The starting design is a 75-residue minibinder set against a metalloprotease from Cyanophyceae. All structures and binding effects described here are inferred by computation, and none has been observed experimentally.

Target sequence: MKITKVLVNAIASFGCLLASFPAKAEWKPQAVIQGVYTGIQQIHGYQGTPKVVWDVENGARGGCGRIYGSHYCPRNHTVYVTREHIRLAYQHGDGALAYIVAHEYAHAMQIAYGFGASSTPISELQADCLAGVYIGLIPNIEFDNRDIQEIASFAYRIGDYNWHDPQHHGTPKQRVQAVVLGMQSSLKGKSGVASCLR

Starting design: MKIKEVFRVFYEEIGFPKDVTLAELLEYMEKNGGDIEQFIKDIGKAKNKEELIKVFDKHKKDVDTFKEFVKKKSQ

Predicted complex (target, then binder):
């Protein structure tokens, strides 16, 4: 059996089934990442949007040196999402991946708009709160109370145990509180961002 | 339940003032020995508004204590 462009197009025409399977399987990393970016751009606009490079192996070279976990690199204005974190998110749900991406995008916005935290724990808790606002405002994704639990459990689990100095991110419980504050603040629409800037 | 409905239950059914957040309740519980991990898990399992109200009732010791704290603070 050969697979050709015509066969692929016939599968794509028959491919309401293929499109149904990916959509009904709920999520693919790219679709979650694109949804988060679209939602955040509706808040902040396209100006200052970071690039995203995803499915990156730990140890690969990026704009800020070797990559050991998902992060925002200000040198090349790029969000990196690692394969390891994508795999971990498959264990927790698409809300966990949305949180990772939104958190790193929040770092780009912290720099672009001068949202000021003088210490690493405060800066990271602010990014968690902003991520919560972004998640609550994504217009093409419907989050529910299970997503609150998934995101909160994921934030609690990854607390400060990876790059991962406890003083780097605040305590796991502080991260949960910050994300929940952000999600709740999204009820205010775009002005919910202000609740995170304290 | 949609994420926005969870927060509306907090205000409309549980009856917290609009200037109080679920995050503040979580912080209060953590500082006072409450089990925020279990509370969040219970929220995630609630299938509807009635079940979510029961989650707050399950945790009523912490919830009611925080309501009193909020009342004193607003005086």
């Amino acid at each position: 059996m050969k697979i050709t462009k015509v066969l692929v197009n016939a599968i794509a025409s028959f491919g309401c089934l293929l499109a149904s399977f990916p959509a009904k399987a709920e999520w693919k990393p790219q679709a979650v990442i694109q949804g988060v970016y679209t939602g955040i751009q509706q808040i902040h606009g396209y100006q200052g949007t970071p690039k995203v490079v995803w499915d990156v192996e730990n140890g690969a070279r990026g704009g800020c040196g070797r990559i050991y976990g998902s992060h925002y690199c200000p040198r090349n204005h790029t969000v990196y999402v690692t394969r390891e974190h994508i795999r971990l998110a498959y264990q927790h749900g698409d809300g966990a991946l949305a949180y990772i991406v939104a958190h790193e995008y929040a770092h780009a916005m912290q720099i672009a708009y001068g949202f000021g935290a003088s210490s690493t724990p405060i800066s990271e808790l602010q990014a968690d709160c902003l991520a919560g606002v972004y998640i609550g405002l994504i217009p093409n994704i419907e989050f529910d109370n299970r997503d609150i639990q998934e995101i909160a459990s994921f934030a609690y689990r990854i607390g400060d145990y990876n790059w991962h100095d406890p003083q780097h991110h605040g305590t796991p419980k502080q991260r949960v509180q910050a994300v929940v504050l952000g999600m709740q603040s999204s009820l205010k629409g775009k002005s919910g961002v202000a609740s995170c800037l304290r | 339940m949609k994420i926005k409905e969870v927060f509306r239950v907090f205000y409309e059914e549980i009856g917290f003032p609009k200037d109080v957040t679920l995050a503040e309740l979580l912080e209060y519980m953590e500082k006072n020995g409450g089990d925020i991990e279990q509370f969040i898990k219970d929220i995630g399992k609630a299938k509807n508004k009635e079940e979510l109200i029961k989650v707050f009732d399950k945790h009523k010791k912490d919830v009611d204590t925080f309501k009193e704290f909020v009342k004193k603070k607003s005086q």

Three binder helices lie against a mostly helical site. The binder's N-terminal residues pair with the backbone of target Phe143 and Asn145, and helix 1 covers target Ile148, Met183 and Leu187. Helix 2 follows the target helix bearing Lys173, Gln177, Val180 and Leu181, while helix 3 reaches target Asn145, Gln149, Tyr156 and Lys173.

Each step is a variant of the best design so far and is ranked against it. Residues numbered up to 75 are the binder's, and those with higher numbers are the target's.

## Step 1: Ile3Glu

Ile3, in helix 1, nestles among target Phe143, Ile148 and Met183 and shares a backbone hydrogen bond with Phe143. Glutamate is predicted to weaken binding greatly, and the swap is dropped. The variant cannot be placed reliably on the target, probably because burying a charge among these hydrophobic side chains is costly.

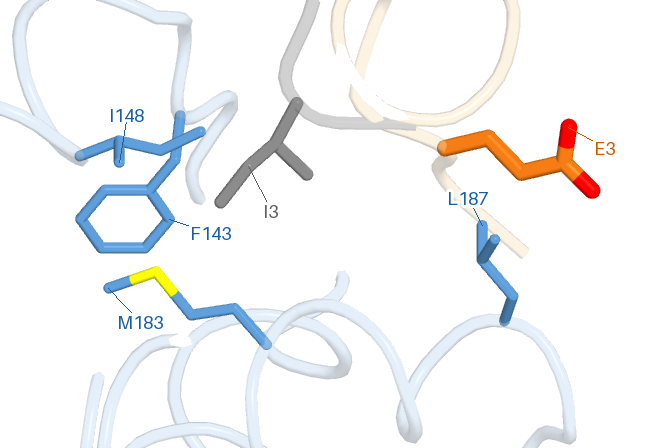
Ile3Glu laid onto the earlier pose, with the old side chain in gray, the new one in orange, and target Phe143, Ile148, Met183 and Leu187 in blue. Throughout, dashed lines are the polar contacts of just the one model drawn; the text counts only contacts that most of the models share.

## Step 2: Gly44Asn

Gly44, in helix 3, only grazes target Asn145, Arg146 and Gln149. With asparagine, predicted affinity is far lower. No dependable pose emerges. Glycine may let the helix approach the target more closely than a larger residue would allow.

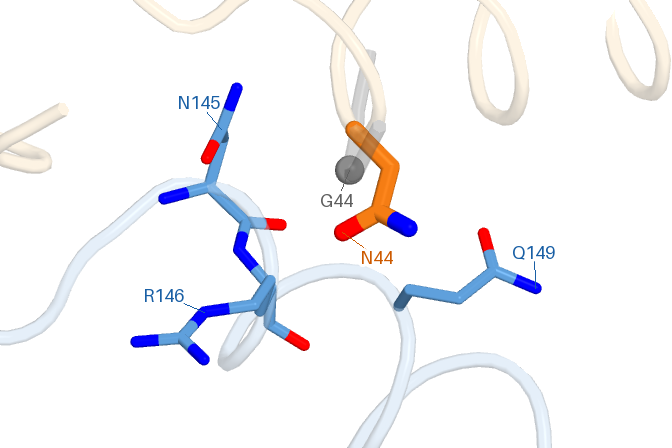
Gly44Asn beside target Asn145, Arg146 and Gln149.

## Step 3: Leu22Phe

Leu22, in helix 2, rests on target Val180, and its backbone hydrogen-bonds to Gln184. The phenylalanine variant is predicted to bind worse. Both interactions survive, so the contacts do not explain the loss, though a rigid ring may fit less comfortably than leucine.

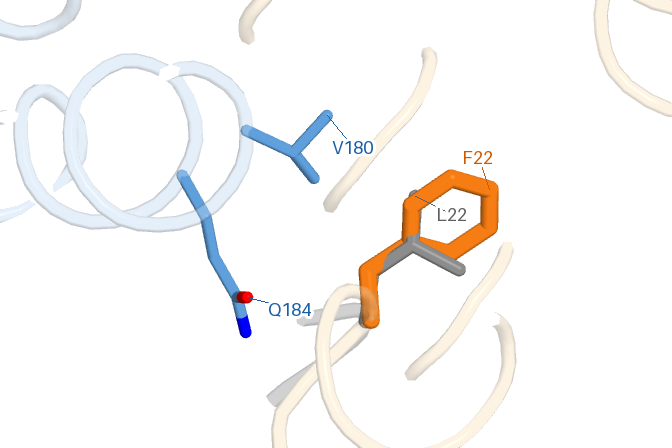
Leu22Phe with target Val180 and Gln184.

## Step 4: Glu30Asn/Gly44Ser

Glu30, in helix 2, lies against target Lys173, while Gly44 skims Asn145, Arg146 and Gln149. The pair comes out behind in the prediction, leaving the starting design in place.

Asn30 only brushes Lys173 and Gln177, and Ser44 presses on Gln149. Binder Ala23 gains contact with Val180, but Val6 loses Ile148 and Glu27 loses Gln177. Removing a negative charge near the lysine, crowding position 44, or both could be responsible.

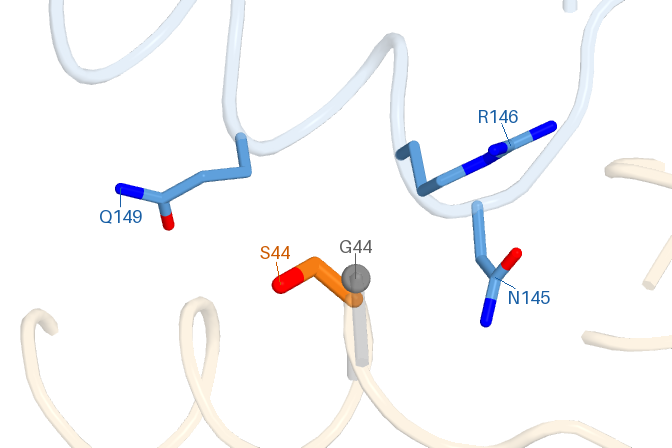
Gly44Ser near target Asn145, Arg146 and Gln149.

## Step 5: Ile36Glu/Glu37Arg

In helix 3, Ile36 touches target Lys173 and Glu37 touches Tyr156. Together the swaps are predicted to strengthen binding greatly, and both are carried forward in the best design so far.

Glu36 stays against Lys173 and adds a hydrogen bond to Gln177. Arg37 stays against Tyr156 and forms a salt bridge with Asp160. Each now faces an opposite charge, which plausibly explains the gain, although their shares cannot be separated.

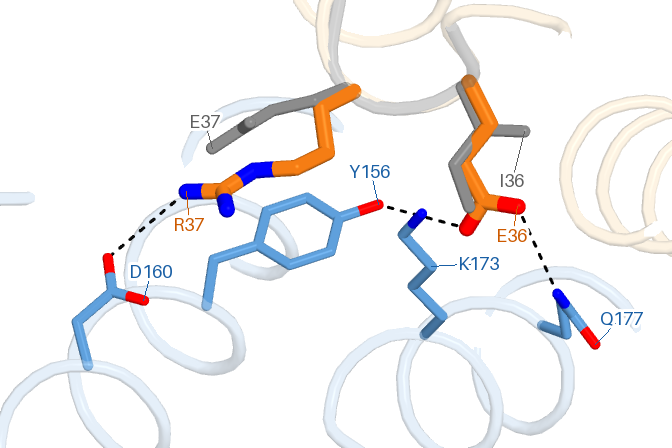
Ile36Glu/Glu37Arg with target Tyr156, Asp160, Lys173 and Gln177.

## Step 6: Glu27Lys

Glu27, in helix 2, leans on target Gln177. Predicted affinity is higher with lysine, so this swap joins the previous two in the best design so far.

Lys27 touches the same glutamine, so its own contact offers no explanation. A positive charge may ease repulsion near binder Glu30 and Glu36. In this model, Glu30 hydrogen-bonds to Gln177 and Glu36 forms a salt bridge with Lys173.

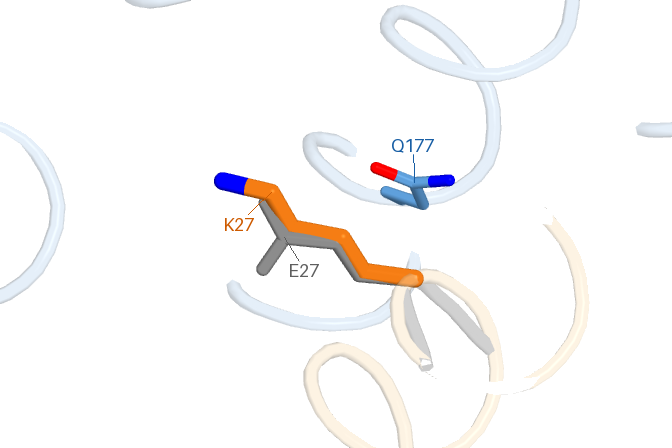
Glu27Lys next to target Gln177.

## Step 7: Ile40Ser

Ile40, in helix 3, fits against target Ile148, Gln149 and Ala152. Serine is predicted to destabilize the complex severely and is not kept. It makes only glancing contact with Gln149, Ala152 and Val176, suggesting that a small polar side chain leaves a largely hydrophobic space unfilled.

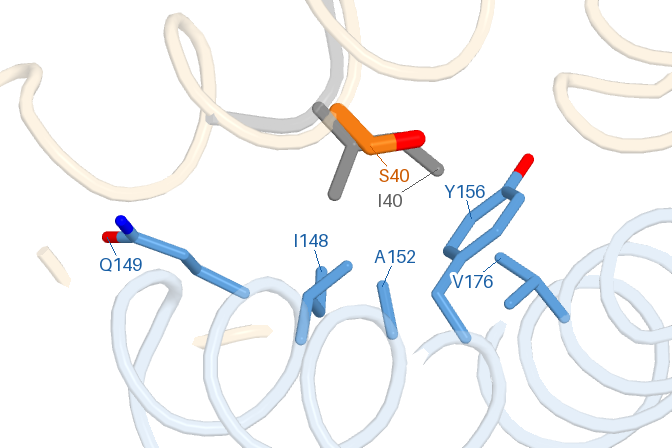
Ile40Ser among target Ile148, Gln149, Ala152, Tyr156 and Val176.

## Step 8: Arg37Leu/Ala46Ser

Arg37 lies on target Tyr156, though the best design so far does not show its earlier salt bridge to Asp160. Ala46, in a loop, hydrogen-bonds to Asn145 through its backbone. The variant is predicted to bind worse.

Both contacts persist, and binder Val6 and Phe7 even gain contact with Ile148. Losing the positive charge near Asp160 might matter, but the contacts give no clear cause and neither swap is isolated.

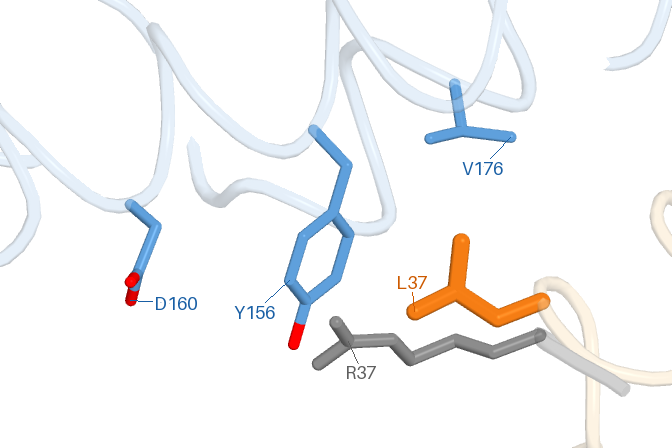
Arg37Leu with target Tyr156, Asp160 and Val176.

## Step 9: Glu36Tyr

Glu36 sits against target Lys173 and forms a salt bridge with it. Tyrosine comes out far behind in the prediction.

The ring settles on Gln177 instead, and the binder shifts. Val6 and Phe7 reach Ile148 and Val20 reaches Leu181, but Tyr11 loses its hydrogen bond to Gln184, and Thr21 leaves Leu181 and Gln184. The charge pair likely helps hold the binder in position, a role that a bulky neutral ring fills poorly.

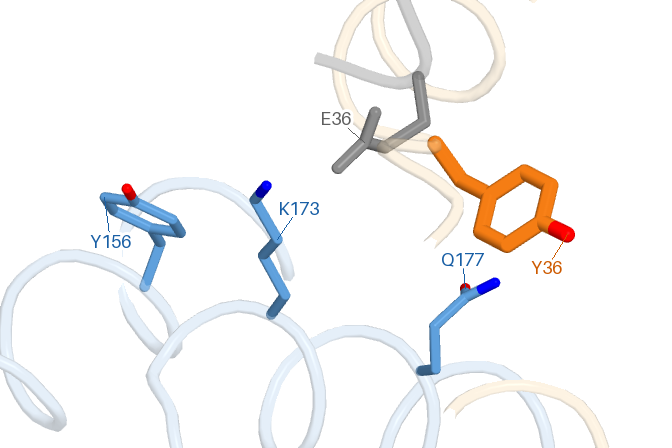
Glu36Tyr alongside target Tyr156, Lys173 and Gln177.

## Step 10: Phe10Leu

Phe10, in helix 1, has only marginal contact with target Gln184. Predicted affinity is about the same with leucine, and the swap is not adopted. Leu10 is similarly peripheral, while binder Tyr11 loses its packing against Gln184. The aromatic ring appears dispensable when another hydrophobic side chain replaces it.

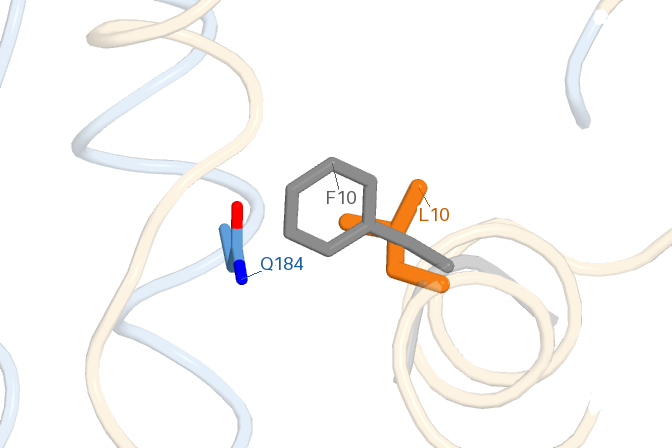
Phe10Leu near target Gln184.

## Step 11: Ile3Met/Phe7Ile

In the best design so far, Ile3 contacts target Phe143, Asp144, Ile148 and Met183. Phe7, one helical turn along, covers Val180, Met183 and Gln184. The two swaps are predicted to weaken binding sharply.

Met3 retains the backbone bond to Phe143, but its packing moves to Ile148, Met183 and Gln184. Ile7 touches Gln184 and Leu187, giving up Val180 and Met183. Binder Lys4 loses Leu187, and Glu36 trades its salt bridge for a hydrogen bond to Gln177. The hydrophobic cluster seems less well filled, though this step alone cannot assign the blame.

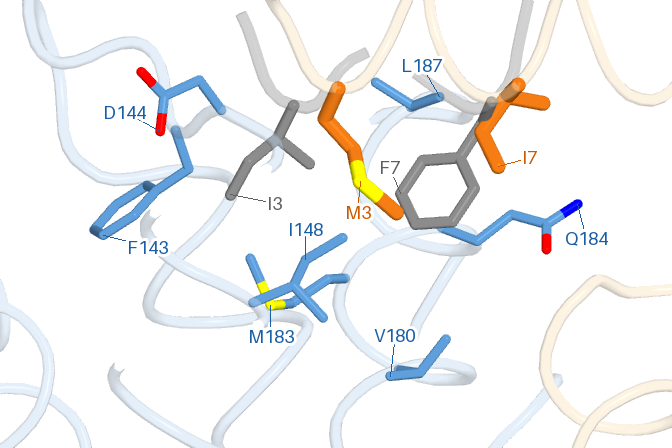
Ile3Met/Phe7Ile with target Phe143, Ile148, Val180, Met183, Gln184 and Leu187.

## Step 12: Ile3Met/Arg8Asn

Ile3 is tucked against target Phe143, Asp144, Ile148 and Met183, whereas Arg8 has no consistent partner on the target. Predicted binding is essentially unchanged, and neither swap is carried forward.

Met3 reproduces the isoleucine's contacts, and Asn8 just reaches Leu187. Binder Met1 gains packing on Asn145, Lys4 touches Gly136 and hydrogen-bonds to its backbone, and Phe7 loses Val180. Methionine therefore looks tolerable, which points to Phe7Ile, alone or in combination, as the likelier problem in step 11.

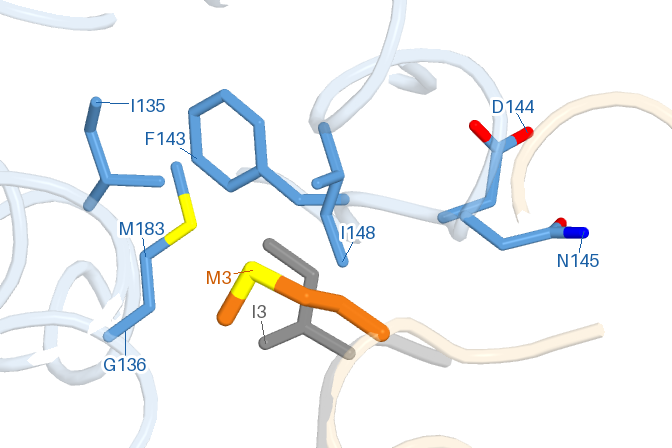
Ile3Met amid target Gly136, Phe143, Asp144, Asn145, Ile148 and Met183.

## Step 13: Phe10Asp

Phe10 lies at the fringe of the interface, just within reach of target Gln184. With aspartate, the design is predicted to bind far worse, and no trustworthy pose is found. So slight a contact cannot explain this. Since leucine is tolerated, position 10 may support the binder's own hydrophobic core, which a charge would disrupt.

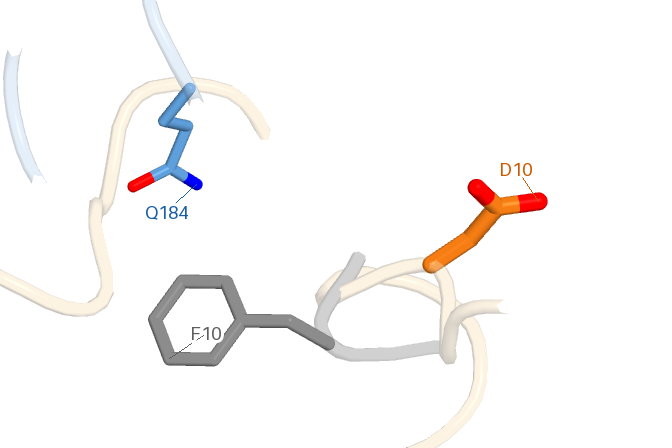
Phe10Asp laid onto the earlier pose, beside target Gln184.

## Step 14: Lys4Arg

Lys4, in helix 1, rests on target Leu187. Arginine comes out about level in the prediction, so lysine stays. Arg4 makes the same contact, probably because both residues offer an aliphatic stretch to the leucine while leaving their charge in solvent.

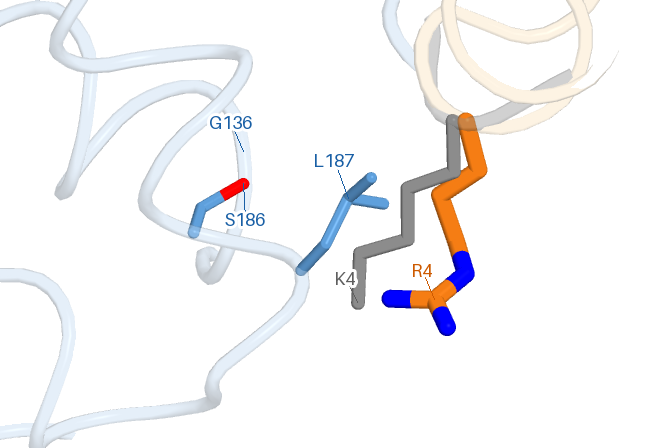
Lys4Arg with target Gly136, Ser186 and Leu187.

## Step 15: Glu30Ala/Gly44Asp

Glu30 touches target Lys173 and hydrogen-bonds to Gln177, while the backbone of Gly44 now hydrogen-bonds to Asn145. The pair is predicted to destabilize the complex greatly.

The binder's placement becomes uncertain. Alanine cannot make the glutamate's polar interactions, and aspartate may crowd position 44. The result for Gly44Asn makes crowding plausible, but either swap could contribute.

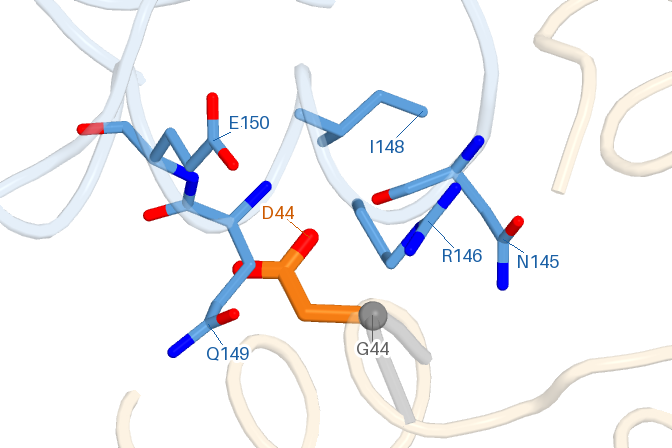
Gly44Asp laid onto the earlier pose, near target Asn145, Arg146, Ile148, Gln149 and Glu150.

## Step 16: Glu36Arg

Glu36 pairs its negative charge with target Lys173. Predicted affinity is much lower with arginine.

Arg36 touches Lys173 and Gln177, hydrogen-bonding to the lysine's backbone and to the glutamine. Binder Lys27 gains a backbone hydrogen bond to Gln177, while Glu30 loses its bond to that residue. The new bonds apparently cannot compensate for replacing a salt bridge with two neighboring positive charges.

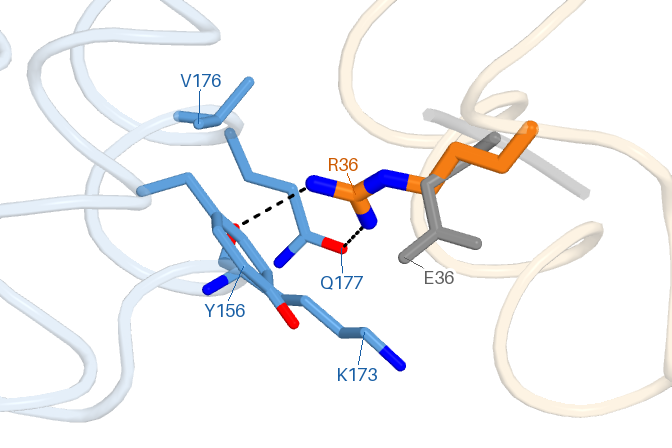
Glu36Arg beside target Tyr156, Lys173, Val176 and Gln177.

## Step 17: Ala23Ser/Glu36Val

Ala23, in helix 2, sits against target Gln177 and Leu181, and Glu36 holds the salt bridge to Lys173. This combination is predicted to weaken binding.

Ser23 hydrogen-bonds to the backbone of Gln177 and touches Val180 and Leu181. Val36 has no lasting target contact, and binder Phe7 loses Val180. The missing salt bridge is a likely cause, consistent with the other swaps at position 36, but the serine's own effect is unknown.

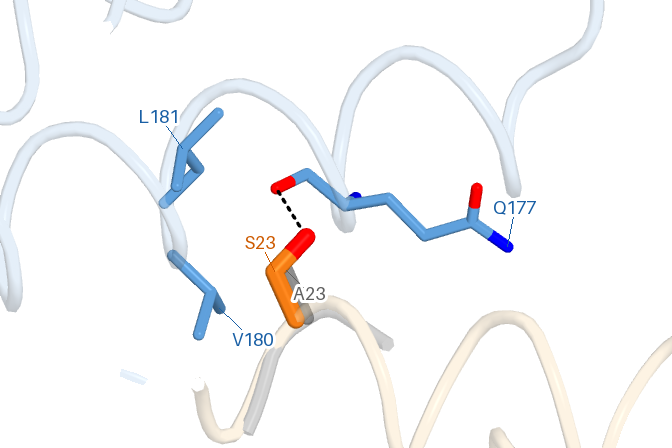
Ala23Ser with target Gln177, Val180 and Leu181.

## Step 18: Phe10His/Ala23Val

Phe10 scarcely meets target Gln184, while Ala23 lies close against Gln177 and Leu181. The variant is predicted to bind far worse and is set aside.

It has no reliable pose from which to read contacts. Histidine may be too polar for position 10, and branched valine may be too bulky where helix 2 meets the target. The two effects cannot be told apart.

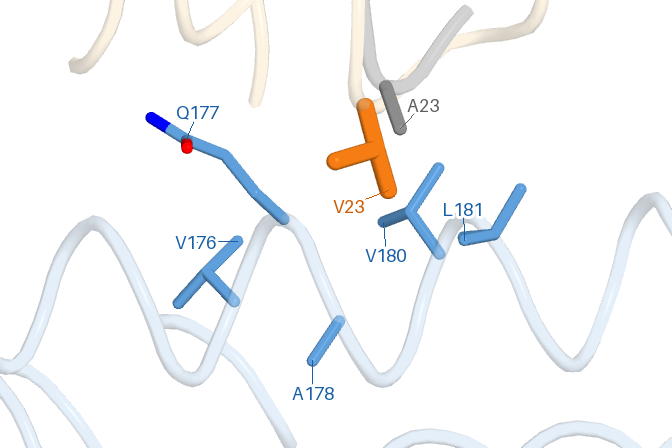
Ala23Val laid onto the earlier pose, among target Val176, Gln177, Ala178, Val180 and Leu181.

## The final design

The overall best is the design from step 6, carrying Glu27Lys/Ile36Glu/Glu37Arg. It is predicted to bind far better than the starting design, and its interface is modelled with confidence.

Final sequence: MKIKEVFRVFYEEIGFPKDVTLAELLKYMEKNGGDERQFIKDIGKAKNKEELIKVFDKHKKDVDTFKEFVKKKSQ

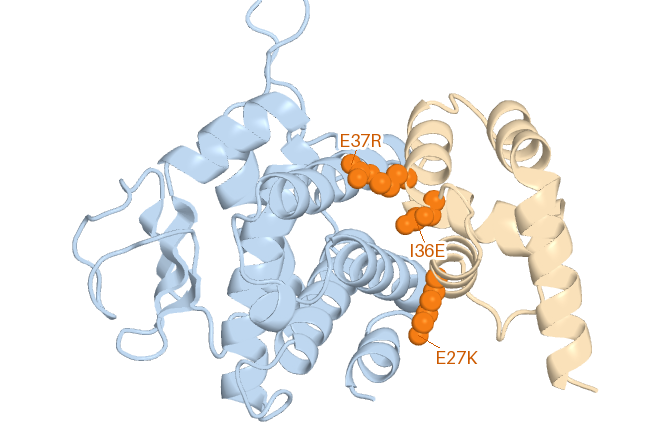
The whole final complex, with the target in pale blue, the binder in pale orange and the side chains that differ from the start as orange spheres.

## What this target wants from a binder

The predictions favor hydrophobic side chains over target Phe143, Ile148, Ala152, Val180 and Met183. Binder Ile3, Phe7 and Ile40 supply these, with methionine apparently acceptable at position 3 and leucine preferred over phenylalanine at 22. Hydrogen bonds to target Phe143, Asn145 and Gln184 border this patch, and either lysine or arginine at position 4 can cover Leu187.

Elsewhere they favor complementary charge. The clearest case is glutamate at binder position 36, facing target Lys173. Lysine is preferred over glutamate at 27. Arg37, near target Tyr156 and Asp160, and Glu30, near Lys173, also look useful, though they are only tested in paired swaps.

Positions with little target contact matter too. The predictions favor glycine at 44, phenylalanine or leucine at 10 and, less certainly, a small residue at 23. They disfavor a negative charge at 3 or 10, a small polar residue at 40, added bulk at 44, and swaps at 36 that give up the pairing with target Lys173.